# Minibinder design against a Cercospora SnoaL-like protein

The target is a SnoaL-like domain-containing protein from Cercospora.

Target sequence: MSDQESSERLANMKKTLQALVHAYNEWNYEATKATQAEDFTFETRPLSMGREPLNGEQFKDLFINFLAPSFKDFKIEAESIIHDPESLQSVLHGFFNILTPKDHPVRLEVVMLFKFNETGEKFVKVQEFFDSKVYLESTKAMQAAAKGEE

Starting binder: NSSNSKIYLQYLQALLFLAEIFFKDSEDLQKEFAKLYEKYEKAVKKGTFASESAKELIDFLKEN

Co-folded model of the target and the binder:
Amino acid sequence: MSDQESSERLANMKKTLQALVHAYNEWNYEATKATQAEDFTFETRPLSMGREPLNGEQFKDLFINFLAPSFKDFKIEAESIIHDPESLQSVLHGFFNILTPKDHPVRLEVVMLFKFNETGEKFVKVQEFFDSKVYLESTKAMQAAAKGEE
Amino acid sequence: NSSNSKIYLQYLQALLFLAEIFFKDSEDLQKEFAKLYEKYEKAVKKGTFASESAKELIDFLKEN
Repeated sequence: MSDQESSERLANMKKTLQALVHAYNEWNYEATKATQAEDFTFETRPLSMGREPLNGEQFKDLFINFLAPSFKDFKIEAESIIHDPESLQSVLHGFFNILTPKDHPVRLEVVMLFKFNETGEKFVKVQEFFDSKVYLESTKAMQAAAKGEE
Repeated sequence: NSSNSKIYLQYLQALLFLAEIFFKDSEDLQKEFAKLYEKYEKAVKKGTFASESAKELIDFLKEN
């Protein structure tokens, strides 16, 4: 890959990731969709959470009908970002800062992994890694309720 | 069908994750949400759930 081609990919990847962060900070689905390739998939990680990859339509449903109505404000706080134009991947480590409808702040640590199309202009995959401790506690409570246990 | 049920369960689990975070300091609210969650989990398994059916769970998150 030429130095010029690598520089163009990197510039595109930075621009695309900045557009996604901006779209999330406005909680704007149409702006979020604009960063996605036609074959886009979304994953919640780690694998122990038992989540299936979502396609673009399934991600839309999750965003519009479940997540967006559930909180008042959403902001990404980036601690570090690494771009690798050779592999068309980026990593963002940071936090989702959520304001509940009762004005309680919630801070949720995340690592986001991104794969881009060949030009770096669109995402083909986004993965969000969370601390699974909360999910595992919810699963235990749900299993106990299903069995009639406390 | 079963693939739709799996996806809808994931949507409900996303709400359960939010409830654990929102209600971290209230076992009572966590338990109340879990009872509502179970109701809709059963509806997904019966094939009677649609995305707009989550309103009661979302309203609980918003109101508490």

All structures and binding effects described here are computed, and none is measured.

## Trial 1: A34G

Binding-wise, the A34G variant is predicted to be essentially unchanged. On the binder's second helix, A34 has no stable contact with the target, and glycine only grazes target M142, so the methyl group appears to contribute little. The salt bridge from binder K6 to target E52 disappears without evident cost. The starting design remains the incumbent, the best design so far.

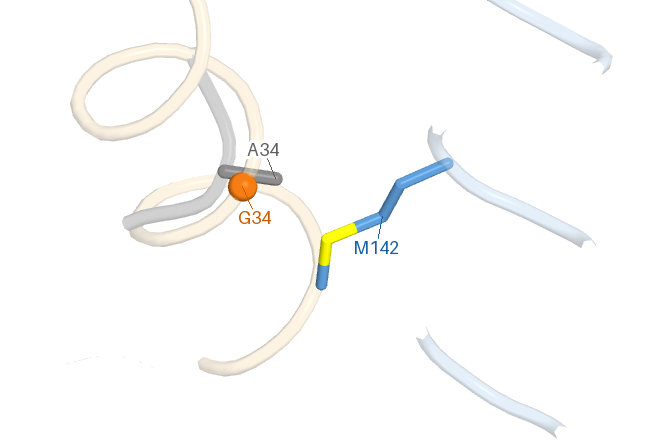
A34G near target M142, with the old side chain in gray, the new one in orange and target residues in blue. Throughout, dashed lines are the polar contacts of just the one model drawn; the text counts only contacts that most of the models share.

## Trial 2: E63R

If the binder is given E63R, it is expected to bind about as well as the incumbent. E63, on the third helix, brushes K102 in a target loop. Arginine gains a backbone hydrogen bond to that lysine, but neither this nor the charge reversal makes a clear difference. The mutation is not kept.

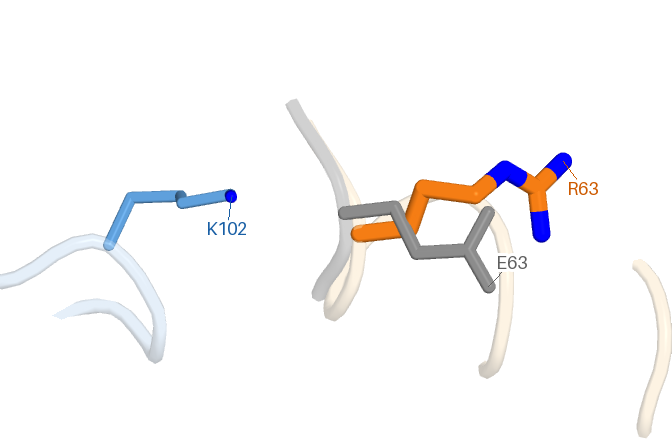
E63R beside target K102.

## Trial 3: N64H

Consider N64H. Relative to the incumbent, predicted affinity is neither raised nor lowered. At the binder's C-terminus, asparagine and histidine alike only skim target K102, which suggests a peripheral position. The binder's K6 salt bridge is again lost, and the incumbent stays.

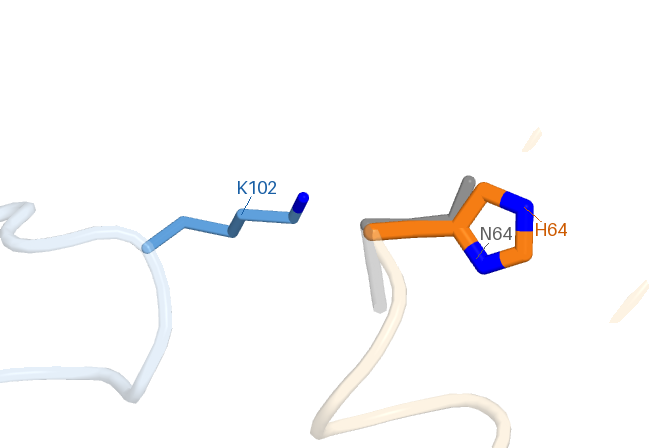
N64H beside target K102.

## Trial 4: L16I

Once L16I is made, the modelled binder grips the target more loosely than the incumbent does. L16, on the first helix, rests against target S138, whereas isoleucine meets M142 further along the same target helix. Binder E20 loses its hydrogen bond to S138, and the K6 salt bridge goes too. Branching close to the backbone may disturb how the two helices fit together. Leucine is retained.

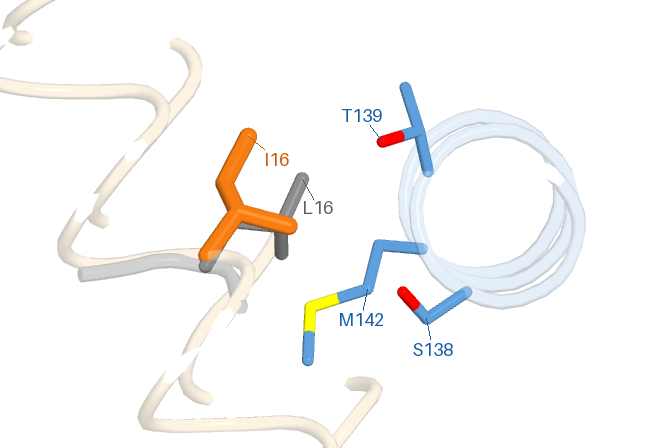
L16I with target S138, T139 and M142.

## Trial 5: F17Y

The binder is altered by F17Y, and its predicted grip stays much as it was. F17, on the first helix, lies against target L108 and V134. Tyrosine keeps these hydrophobic partners, reaches target M49 and hydrogen-bonds to the backbone of target D131, while the binder's K6 salt bridge is lost. The new bond may only repay the cost of taking a hydroxyl out of water. The incumbent stands.

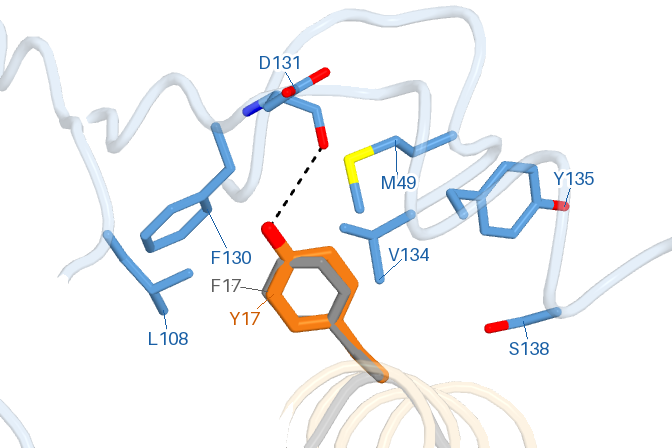
F17Y among target residues including M49, L108, D131 and V134.

## Trial 6: E63W

It would seem that E63W leaves predicted affinity lower. Like glutamate, tryptophan makes only glancing contact with target K102. The binder's K6 salt bridge is lost, but that also happens in neutral trials, so the contacts do not explain the decline. The mutation is dropped.

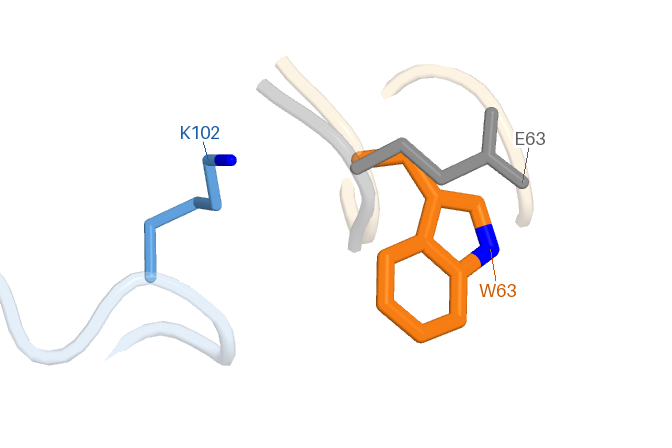
E63W beside target K102.

## Trial 7: Y11R

Binding-wise, the Y11R variant is predicted to be severely impaired. Y11, on the first helix, hydrogen-bonds to the backbone of target Q58 and leans on D61, L62 and F66 in the same target helix. The arginine variant cannot be placed reliably on the target, so its contacts are unknown. A long, charged side chain may be a poor match for the nonpolar L62 and F66. The incumbent is unchanged.

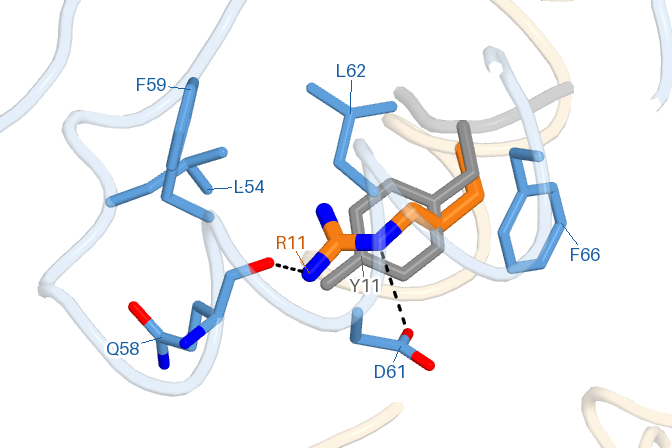
Y11R with target residues including Q58, D61, L62 and F66.

## Trial 8: L12V, F49L, L61M and K62R

If the binder is given L12V, F49L, L61M and K62R, it is expected to bind far worse. In the incumbent, L12 on the first helix grazes target F66, and F49, in a loop, presses against it. On the third helix, L61 brushes target S70 and P101, while K62 rests on P101.

The variant has no dependable binding geometry. Shrinking both neighbours of target F66 may remove hydrophobic cover, but no single mutation can be blamed. None is carried forward.

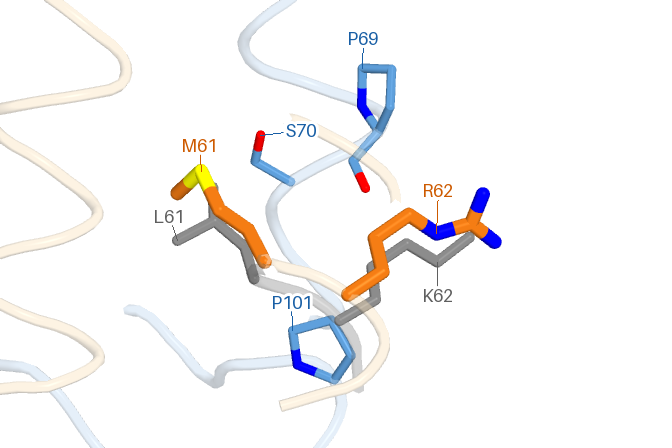
L61M and K62R with target P69, S70 and P101.

## Trial 9: I58M

Consider I58M. Relative to the incumbent, computed affinity is lowered. I58, on the third helix, sits against target P69, whereas methionine turns to F66. A compact, branched side chain may suit this surface better than a flexible one. Isoleucine stays.

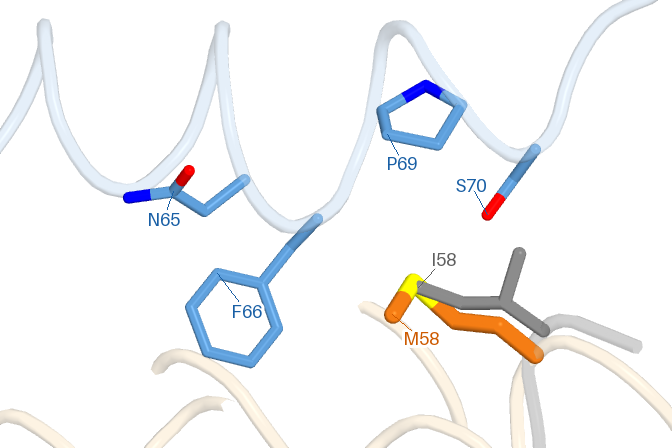
I58M with target N65, F66, P69 and S70.

## Trial 10: I21L

Once I21L is made, the modelled binder grips the target more tightly than the incumbent does. I21, on the first helix, contacts V106 and L108 on a target strand, and leucine retains only L108. The contacts thus do not account for the gain, though leucine's greater preference for helices might contribute. This variant becomes the incumbent.

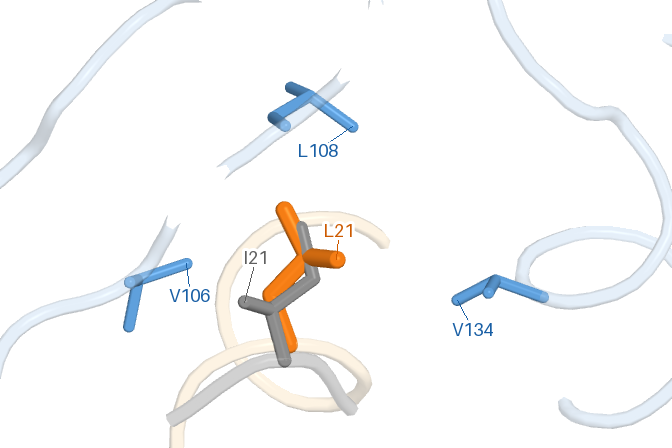
I21L with target V106, L108 and V134.

## Trial 11: Y11N

The binder is altered by Y11N, and its predicted grip is tightened. Asparagine gives up tyrosine's contacts with target Q58 and D61, including the hydrogen bond, but stays against L62 and F66. Nearby, binder Y8 moves onto target F66 as binder F49 leaves it, and binder S51 loses its contacts with target D61 and N65.

A smaller, uncharged side chain may let the first helix settle more comfortably, which would also fit the poor result with arginine. Y11N joins I21L in the incumbent.

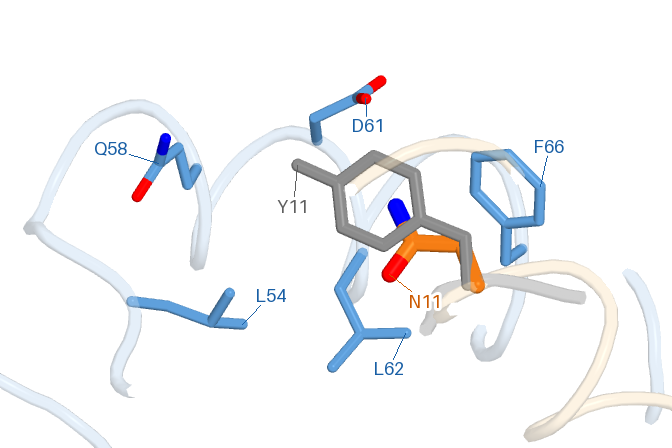
Y11N with target residues including Q58, D61, L62 and F66.

## Trial 12: A14D, E20S, E38K and L61F

It would seem that A14D, E20S, E38K and L61F together leave predicted affinity higher. On the first helix, A14 only skims target R51 and L62, whereas aspartate forms a salt bridge with R51 and hydrogen bonds with target Y135. Serine at position 20 trades glutamate's packing and hydrogen bond at target S138 for contact with M142. On the second helix, E38 grazes target M142 and A146, and K38 only A146. On the third, F61 lies against target S70 and P101, which leucine merely brushes.

Binder Q10 also gains a backbone hydrogen bond to target R51. Binder Q13 packs against target Y135 and hydrogen-bonds to T139, while binder Y8 leaves target F66. The polar network around D14 and the fuller packing of F61 are plausible contributors, but neither is tested alone. All four mutations enter the incumbent.

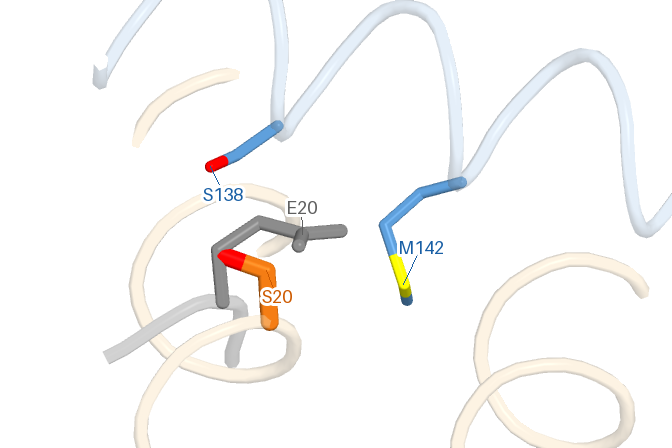
E20S with target S138 and M142.

## Trial 13: D14E, L16Q, F17I and L21F

Binding-wise, the variant with D14E, L16Q, F17I and L21F is predicted to be impaired. All four lie on the first helix. E14 keeps the salt bridge to target R51 but exchanges the Y135 hydrogen bonds for one to T44 and contact with L62. Q16 keeps target M142 and gains Y135, losing leucine's T139 and Q143. I17 meets target F130 and Y135 but gives up L108, V134 and S138. F21 holds target L108 and leaves V106 for F130, D131 and V134.

The binder regains its K6 salt bridge, but the hydrogen bonds that Q10 and Q13 gained in trial 12 vanish. The helix seems to sit less well despite its new contacts, though the individual effects cannot be separated. The set is discarded.

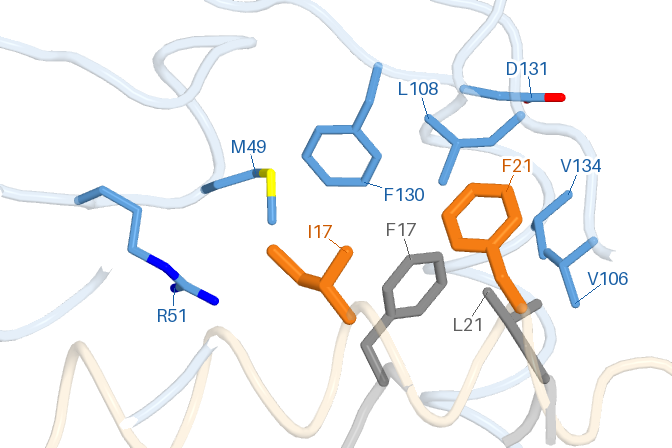
F17I and L21F among target residues including V106, L108, F130, D131 and V134.

## Trial 14: A34G

If the current binder is given A34G, it is expected to bind much as before. A34 now rests on target M142 and A146, and glycine only skims them. Binder S20 picks up contact with target S138, which may compensate, or the methyl group may simply matter little. Alanine is retained.

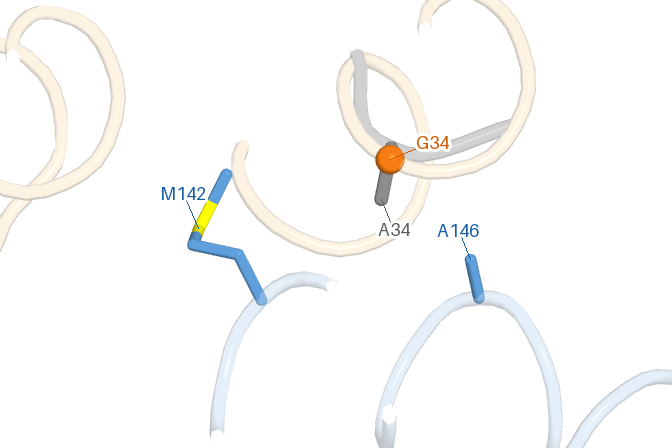
A34G with target M142 and A146.

## Trial 15: N11A

Consider N11A. Relative to the incumbent, predicted affinity is lowered. Alanine keeps asparagine's contact with target F66 but no longer reaches L62, and binder F33 loses contact with target M142. Taken with tyrosine and arginine, this suggests that position 11 suits an intermediate size. N11 stays.

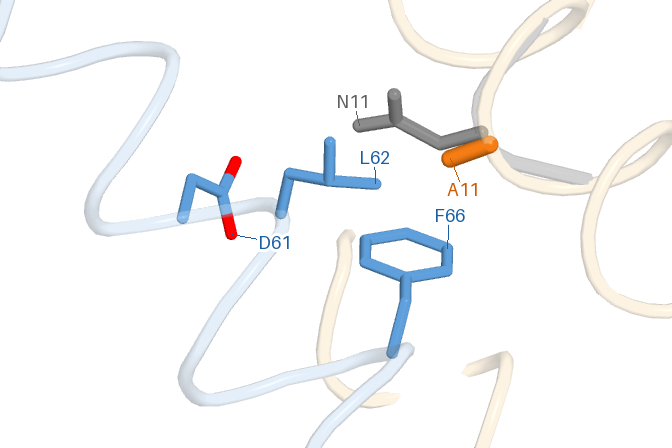
N11A with target D61, L62 and F66.

## Trial 16: E63K

Once E63K is made, the modelled binder grips the target about as tightly as the incumbent does. Lysine, like glutamate, only brushes target K102. As with arginine, reversing the charge appears to matter little, and the mutation is not kept.

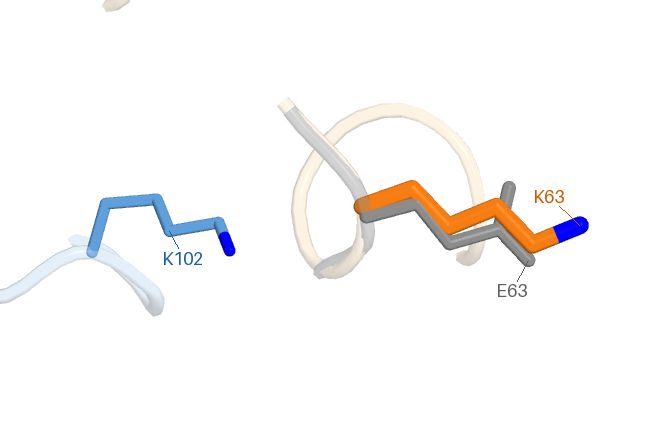
E63K beside target K102.

## The resulting design

The best design is the one from trial 12, carrying Y11N, A14D, E20S, I21L, E38K and L61F. It is predicted to bind far better than the start, with a confidently modelled interface.

Final binder: NSSNSKIYLQNLQDLLFLASLFFKDSEDLQKEFAKLYKKYEKAVKKGTFASESAKELIDFFKEN

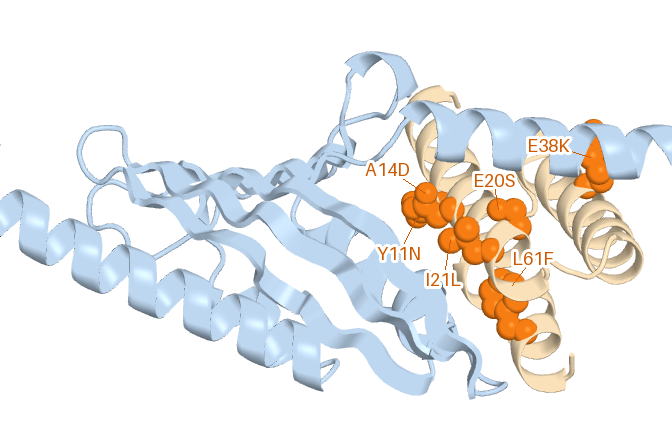
The whole final complex, with the target in pale blue, the binder in pale orange and side chains that differ from the start as orange spheres.

## What the target wants from a binder

The predictions favor a first helix that combines hydrophobic packing with well-placed polar groups. Binder position 11 does best with a medium-sized, neutral asparagine against target L62 and F66. Leucine is preferred to isoleucine at 16, along the target helix bearing M142, and at 21, against target V106 and L108. Position 17 accepts phenylalanine or tyrosine against target L108 and V134. Binder D14 links target R51 and Y135, flanked by hydrogen bonds from binder Q10 and Q13, although its benefit is seen only in combination.

The favored design also covers target F66 with the binder's nonpolar L12, L15, F49, A54 and I58, and sets binder F22 against target I98 and T100. Binder F61, likewise introduced in a group, covers target S70 and P101. Binder K31 and K35 form salt bridges with target E149, but their value is untested.

The predictions argue most strongly against arginine at binder position 11 and the combined mutations of trial 8. They also disfavor alanine at 11, methionine at 58, tryptophan at 63 and the combined first-helix changes of trial 13. Glycine at 34, a positive charge at 63 and histidine at 64 offer no clear predicted gain.